Scientist: The target is a cell wall-associated hydrolase (invasion-associated protein) from Treponema, possibly just one domain of it, and the binder is a 94-residue minibinder.

Target sequence: MKDYSKEAEENLKKYSDFLEVQGCGKVEMFHNLLAEFNGTPYVWGDETTESSDCSGTVCASLNALYKKNIRVTADSLYRNYFTAPAEDYEGIQAAFLLNKDGKAIHVAGYMGKGLFLNESSLEEHGGTPRTLSELKKMYSPYLLTRRKLKEGKWA

Starting binder: MKSKEEITEEAKKAVEEGKKEGKSMPEIFVEIMKEKGLSDELKEFLKEEGKSPKDITAQDISDFILYLQVWKGIKDLALIMQLHAILAAFKKLQ

This is the structural model for those sequences.
């Protein structure tokens, strides 16, 4: 029996290695890895380009980039990894949706060019590139805030 | 799937052959996209960006790869890797 999820995970890592050999910087690599989740069906708890949830897209991309195997929730990403404020569009960053208690309940990684890869059950066609304005409108009135990955936290 | 080395070498050869013929980077890229069947996609991208094919830059090629993935839904990883190798080859010739 083929395990398409394991194969997809391996292919994402091969793609990351290829980008590195071609001379891509870490931030550009993260953007390109997130783009592989365009159209990926939403499945809670999954983290491959065959199927994924919101935090799965970010974890899988960072794992391929940094050669790790870390799987955490959107709230853990927010509290423990993306701890630096984002006042520009530099670095590895993501948008986080906060509930009224300040818990992150959703995440979309920044894929460059003003777009965030939104892997959500609300997306009709799977992972979808969205502008910050589109995300704010889609998830109103919840707070949407950006954070940067703190250097060394995933490494 | 072709190896990373084969993809890289094929890209280098394609760019070098165009250079030997005296072609500019934009001319070489347009021809490579034609050979890959991506001429219509490239024309659409350039029209939306307000750019002439004569003015294609390395940054435009990078943006075009993202355009293919996001707006044209291209999931053929081998093709995307080939495009990145072509971009890398052009950057090395600058």
């Amino acid at each position: 029996m083929k395990d398409y999820s394991k194969e997809a995970e391996e292919n994402l890592k091969k793609y990351s290695d290829f980008l590195e050999v071609q001379g891509c910087g870490k931030v550009e690599m993260f953007h390109n890895l997130l783009a592989e989740f365009n159209g990926t069906p939403y499945v809670w708890g999954d983290e491959t380009t065959e199927s994924s949830d919101c935090s799965g897209t970010v974890c899988a991309s960072l794992n391929a980039l940094y050669k790790k195997n870390i799987r955490v929730t959107a709230d853990s990403l927010y509290r423990n990894y993306f701890t630096a404020p984002a006042e520009d569009y530099e670095g590895i960053q993501a948008a986080f949706l906060l509930n009224k208690d300040g818990k992150a309940i959703h995440v979309a990684g920044y894929m460059g060019k003003g777009l965030f890869l939104n892997e959500s059950s609300l997306e009709e066609h799977g992972g979808t590139p969205r502008t910050l304005s589109e995300l704010k409108k889609m998830y109103s009135p919840y707070l949407l805030t950006r954070r940067k990955l703190k250097e060394g936290k995933w490494a | 799937m072709k190896s990373k080395e084969e993809i890289t070498e094929e890209a280098k050869k394609a760019v070098e052959e165009g250079k030997k013929e005296g072609k500019s980077m934009p001319e070489i890229f347009v021809e490579i996209m034609k050979e890959k069947g991506l001429s219509d996609e490239l024309k659409e991208f350039l029209k939306e960006e307000g750019k002439s094919p004569k003015d294609i830059t390395a940054q435009d090629i990078s943006d075009f790869i993202l355009y293919l993935q996001v707006w044209k839904g291209i999931k053929d990883l081998a093709l995307i890797m080939q495009l990145h190798a072509i971009l890398a080859a052009f950057k090395k010739l600058q």

Where do they meet?

Colleague: On a mostly helical patch of the target that includes Tyr15, Phe18, Gln22, Asn32, Ala35 and Glu36, with Asn38 and Lys113 in loops. The structures are computed rather than measured, as is every verdict on whether an edit strengthens, weakens or maintains binding.

Scientist: In binder helix 4, Gln69 touches target Ala35 and hydrogen-bonds to Glu36 and, through backbone, Asn38. In helix 5, Met81 lies against target Tyr15 and Phe18. Is Gln69 to Phe with Met81 to Tyr neutral for binding?

Colleague: No, it is predicted to be very detrimental, and the starting binder remains the working design. No reliable binding pose emerges. The rings may be too bulky, but neither edit can be blamed individually.

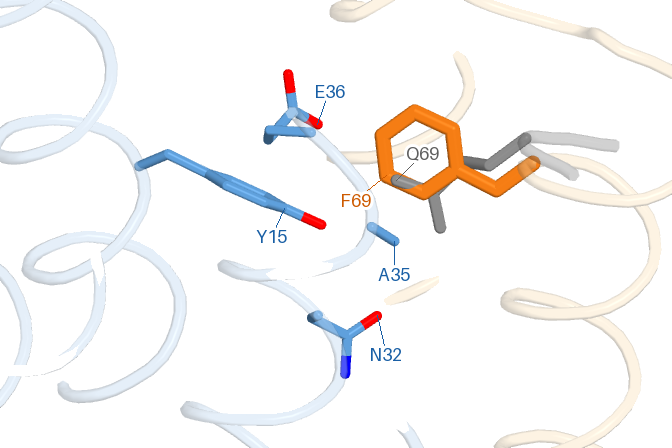
Binder Gln69 to Phe, with the old side chain gray, the new one orange, and target Tyr15, Asn32, Ala35 and Glu36 blue. In every panel, a dashed line is a polar contact in that particular model; the text goes by what most predictions agree on, which may be fewer bonds.

Scientist: Leu66, in binder helix 4, only grazes target Ala35, Met111 and Lys113. Can Leu66 to Trp, with Met81 to Leu beside the target's two rings, be regarded as beneficial?

Colleague: No, it is predicted to be inconsequential and is not kept. Trp66 rests against target Met111, Lys113 and Leu115 and bonds to the Met111 backbone, while Leu81 retains both ring contacts. Elsewhere, hydrogen bonds are both gained and lost, so the changes may cancel.

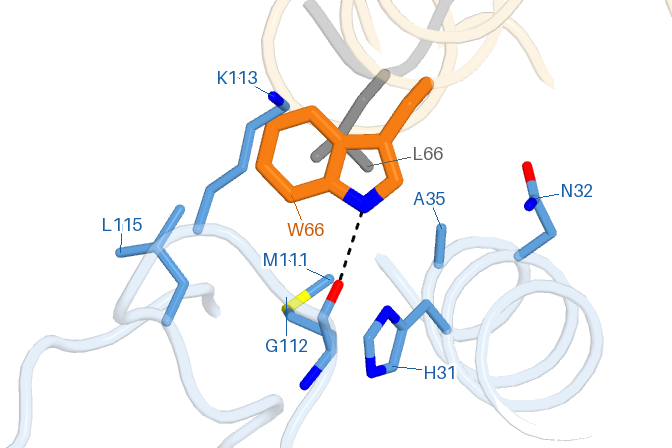
Binder Leu66 to Trp, near target Met111, Lys113 and Leu115.

Scientist: In binder helix 5, Leu77 touches target Tyr15, while His84 contacts target Tyr15 and Leu19 and hydrogen-bonds to Tyr15 and Asn32. Would Leu77 to Val with His84 to Val help or hurt?

Colleague: Hurt badly, by prediction, so both are dropped. The variant cannot be placed with confidence. Valine is short, has no polar side-chain group and suits helices poorly, which could matter at either position.

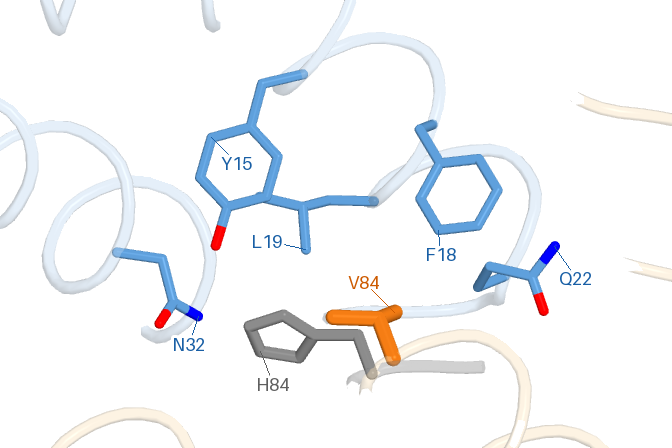
Binder His84 to Val, near target Tyr15, Leu19 and Asn32.

Scientist: Is Leu77 to His alone, at that contact with target Tyr15, a neutral change?

Colleague: No, the computed result is far worse, and leucine stays. Without a trustworthy pose I can only infer that a polar ring is a poor substitute for leucine's nonpolar packing.

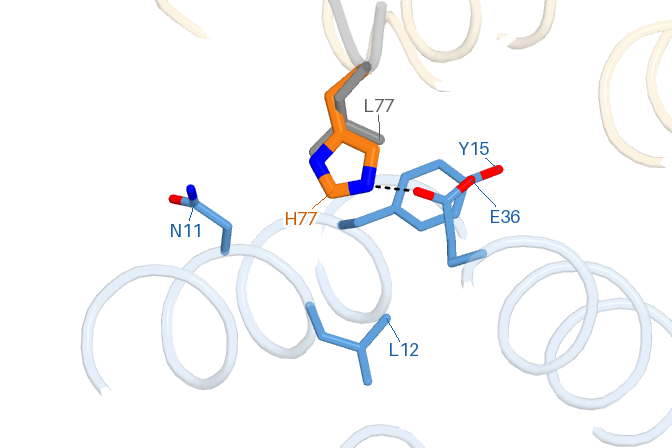
Binder Leu77 to His, near target Asn11, Tyr15 and Glu36.

Scientist: Val70, in binder helix 4, touches target Pro129 and has a backbone hydrogen bond to Asn38. Does the interaction benefit from Val70 to Glu, with His84 to Tyr at the link to target Tyr15 and Asn32?

Colleague: No, it is expected to suffer greatly, and neither edit is kept. The pose is uncertain. A charge in a nonpolar contact or an oversized ring could be responsible.

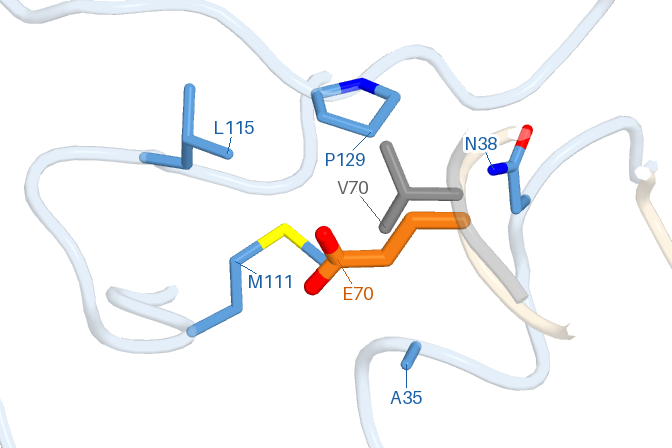
Binder Val70 to Glu, near target Asn38, Met111 and Pro129.

Scientist: Would Gln69 to Arg, where glutamine meets target Ala35, Glu36 and Asn38, help or hurt?

Colleague: Help, by a large predicted margin, and this becomes the working design. Arg69 lies along target Ala35 and Glu36, forming a salt bridge with Glu36 and a hydrogen bond to its backbone. Binder Lys75 loses its bond to that backbone, while binder Glu49 gains a salt bridge to target Lys113. The added packing and charge pairing probably give the advantage over glutamine.

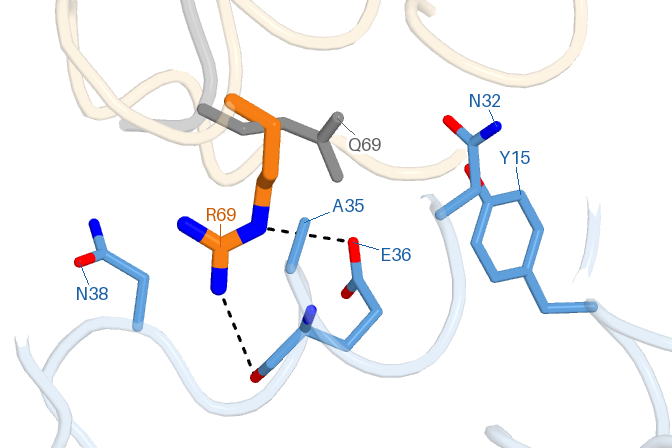
Binder Gln69 to Arg, near target Ala35, Glu36 and Asn38.

Scientist: Glu49 makes that bridge from binder helix 3, and Trp71 in helix 4 covers target Leu115 and Pro129. Is Glu49 to Lys with Trp71 to Lys neutral?

Colleague: No, it is modelled as detrimental and is set aside. Neither lysine holds a lasting target contact, and binder Lys91 loses its salt bridge to target Glu28. Lost charge pairing, lost nonpolar packing or both could explain it.

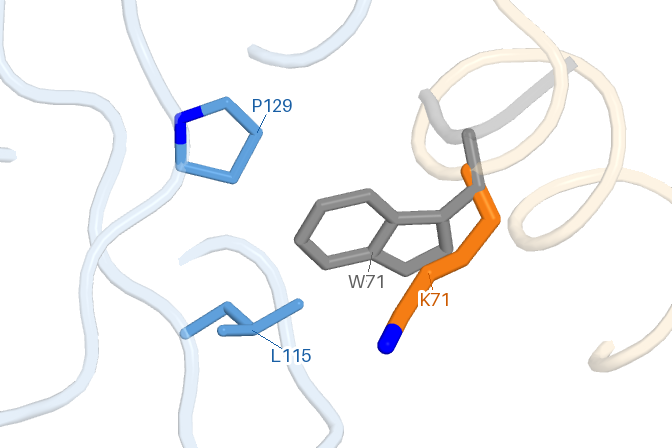
Binder Trp71 to Lys, near target Leu115 and Pro129.

Scientist: Ser39, in binder helix 3, has no consistent contact with the target. Can Ser39 to Ala be counted as beneficial?

Colleague: No, predicted binding is about the same, so serine stays. Alanine makes no stable contact either, which is presumably why.

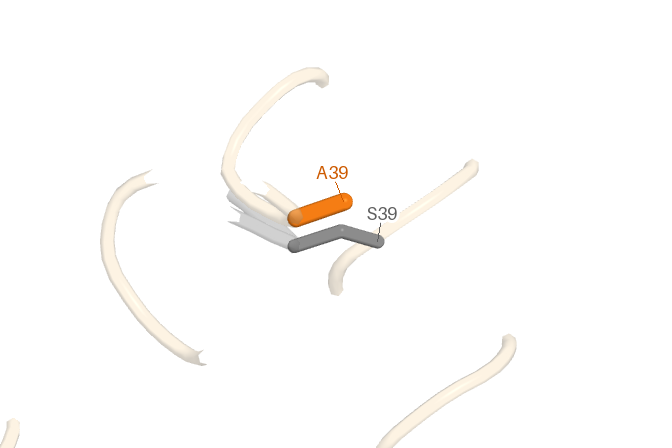
Binder Ser39 to Ala, with no target residue close enough to draw.

Scientist: Binder Arg69 touches target Ala35 and pairs with Glu36, while Leu87 in helix 5 just brushes target Glu28. Would Arg69 to Met with Leu87 to His help or hurt?

Colleague: Help, according to the prediction, and both enter the working design. Met69 nestles against target Tyr15, Ala35 and Glu36, with a backbone bond to Asn38, while His87 only skims target Glu28. Binder Lys75 regains its backbone contact, though the salt bridges from binder positions 49, 69 and 91 disappear. Better packing may outweigh them, but this variant does not separate the edits.

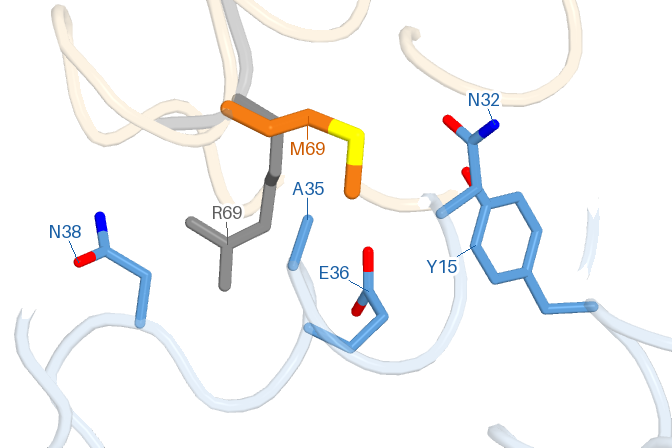
Binder Arg69 to Met, near target Tyr15, Ala35 and Glu36.

Scientist: Glu5, in binder helix 1, makes no lasting target contact. Is Glu5 to Pro neutral as far as binding goes?

Colleague: No, it is computed to be detrimental and is discarded. Proline has no stable contact either, so contacts do not explain this. It may disturb the helix.

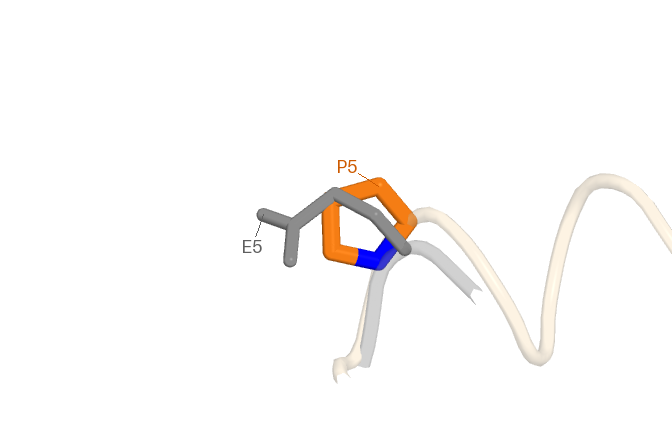
Binder Glu5 to Pro, with no target residue near enough to show.

Scientist: Its neighbour Lys4 leans on target Phe18. Can Lys4 to Glu be regarded as beneficial?

Colleague: No, it makes little predicted difference, and lysine stays. Glu4 still touches target Phe18, suggesting that this contact tolerates either charge.

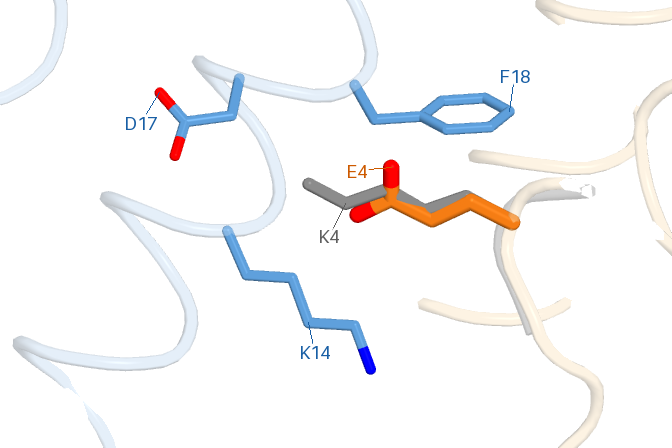
Binder Lys4 to Glu, near target Lys14, Asp17 and Phe18.

Scientist: Binder Met69 sits against target Tyr15, Ala35 and Glu36. Would Met69 to Arg help or hurt, now that the binder has His87?

Colleague: Hurt, in the prediction, so methionine stays. Arg69 forms a salt bridge with target Glu36 and hydrogen bonds to Tyr15 and Asn32, but these may not repay the cost of taking a charge out of water. With His87 held constant, the advantage here belongs to methionine.

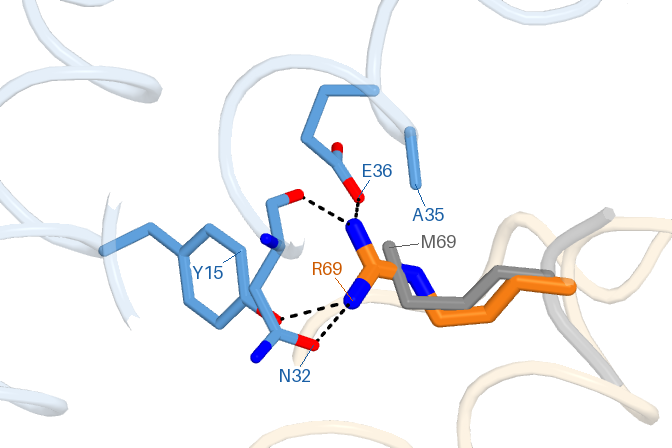
Binder Met69 to Arg, near target Tyr15, Asn32 and Glu36.

Scientist: Thr8, in binder helix 1, hydrogen-bonds to target Gln22. Is Thr8 to Glu neutral when combined with Lys4 to Glu at the target Phe18 contact?

Colleague: No, predicted binding is much poorer, and the pair is rejected. Both contacts persist, so they offer no explanation. Since Lys4 to Glu alone changes little, suspicion falls on Glu8 or the combination.

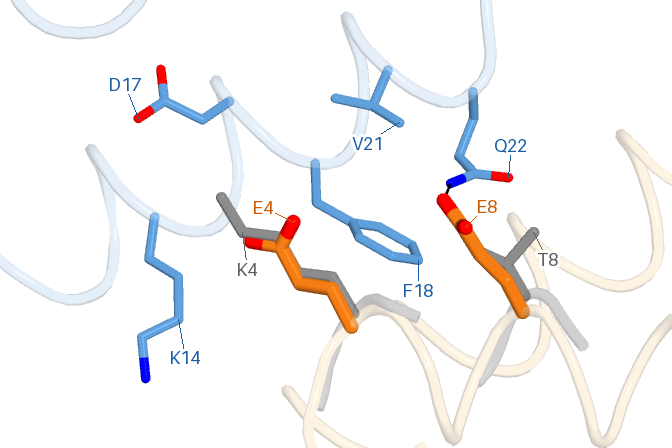
Binder Lys4 to Glu and Thr8 to Glu, near target Asp17, Phe18 and Gln22.

Scientist: Binder Leu77 touches target Tyr15, and binder Met81 now rests on target Phe18. Can Leu77 to Glu with Met81 to Ser be considered beneficial?

Colleague: No, it is predicted to be highly detrimental and is not adopted. No dependable pose results. Probably the polar replacements strip away nonpolar cover for those rings, though each edit's share is unknown.

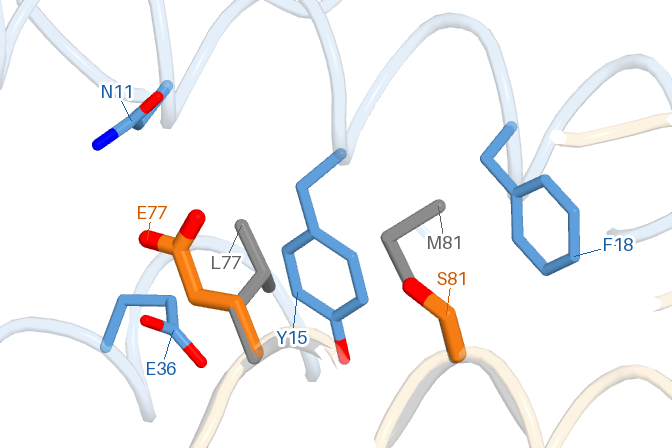
Binder Leu77 to Glu and Met81 to Ser, laid onto the working design's pose near target Tyr15 and Phe18.

Scientist: Would Thr8 to Glu by itself, at the hydrogen bond to target Gln22, help or hurt?

Colleague: Hurt, with a large computed loss, so threonine stays. The edit needs no partner to do harm. The hydrogen bond survives, leaving the cause unclear, though a longer, charged side chain may fit poorly here.

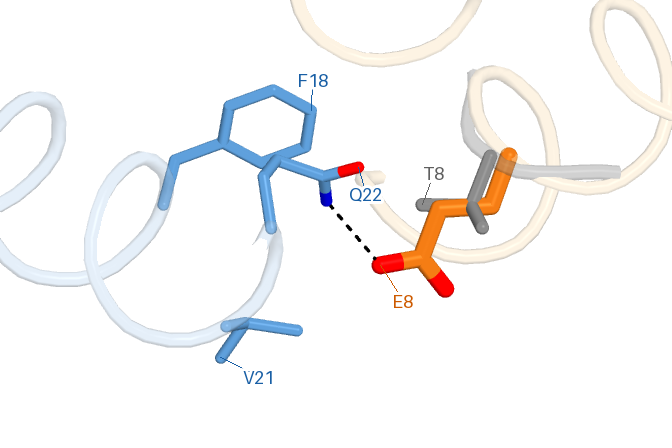
Binder Thr8 to Glu, near target Phe18, Val21 and Gln22.

Scientist: Binder His84 bonds to target Tyr15 and Asn32 and also touches Leu19. Is His84 to Phe a neutral change?

Colleague: No, it is expected to weaken binding sharply, and histidine is retained. Phe84 contacts all three residues, and binder Leu77 gains a contact with target Glu36, but both hydrogen bonds vanish. Packing apparently cannot replace histidine's ring nitrogens.

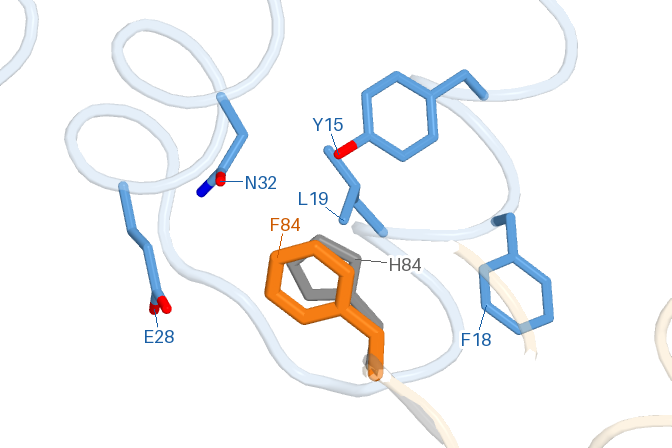
Binder His84 to Phe, near target Tyr15, Leu19 and Asn32.

Scientist: Is there a benefit in combining Thr8 to Glu, at target Gln22, with Met69 to Arg, at target Tyr15, Ala35 and Glu36?

Colleague: No, the modelled result is far worse, and the working design stands. Glu8 keeps its hydrogen bond and Arg69 pairs with target Glu36, while binder His84 loses its bond to target Asn32. Each edit is unfavorable alone, so both probably contribute.

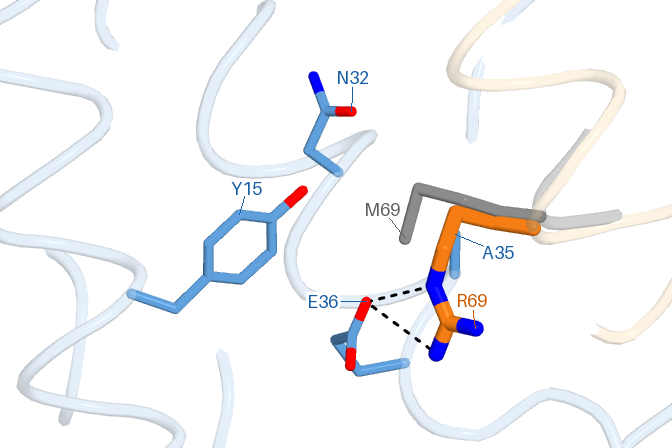
Binder Met69 to Arg, near target Tyr15, Asn32, Ala35 and Glu36.

Scientist: Binder Leu66 lightly touches target His31, Asn32, Ala35, Met111 and Lys113. Would Leu66 to Asp help or hurt?

Colleague: Hurt severely, the prediction says, so leucine stays. No convincing pose is found. Since a variant with tryptophan here is tolerated, the likely problem is a short, charged side chain in a partly sheltered spot.

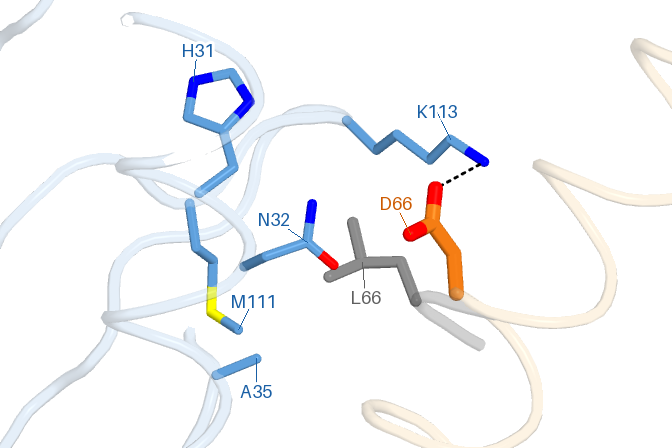
Binder Leu66 to Asp, near target His31, Ala35, Met111 and Lys113.

Scientist: Which design is best overall?

Colleague: The one carrying Gln69 to Met and Leu87 to His. It is predicted to be far better than the start, with a confidently modelled interface.

Its sequence: MKSKEEITEEAKKAVEEGKKEGKSMPEIFVEIMKEKGLSDELKEFLKEEGKSPKDITAQDISDFILYLMVWKGIKDLALIMQLHAIHAAFKKLQ

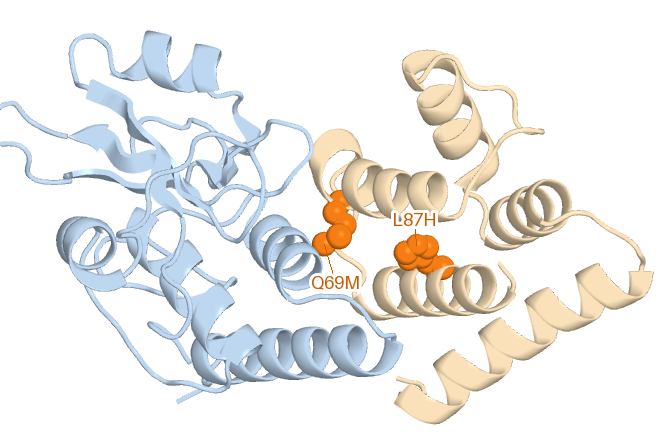
The whole final complex, with the target pale blue, the binder pale orange, and the changed binder side chains Met69 and His87 as orange spheres.

Scientist: So what does this target want from a binder?

Colleague: The predictions favor nonpolar cover for target Tyr15 from binder Met69, Leu77 and Ile80, and for target Phe18 from binder Ile7 and Met81, alongside either lysine or glutamate at position 4. At binder position 69 they favor a long, flexible side chain: arginine improves on glutamine, and methionine beats arginine when His87 is present. The contribution of His87 itself is unresolved.

Among polar contacts, they favor binder His84 bridging target Tyr15 and Asn32, and small, uncharged Thr8 at target Gln22. Binder Val70 and Lys75 also hold target Asn38, and binder Asp63 pairs with target Lys113, though no variant isolates these.

They disfavor glutamate at binder position 8, aspartate at 66, histidine at 77, phenylalanine at 84 and proline at 5, as well as paired edits that put charges into nonpolar contacts. At this site, an extra salt bridge does not guarantee better predicted binding than well-placed nonpolar packing.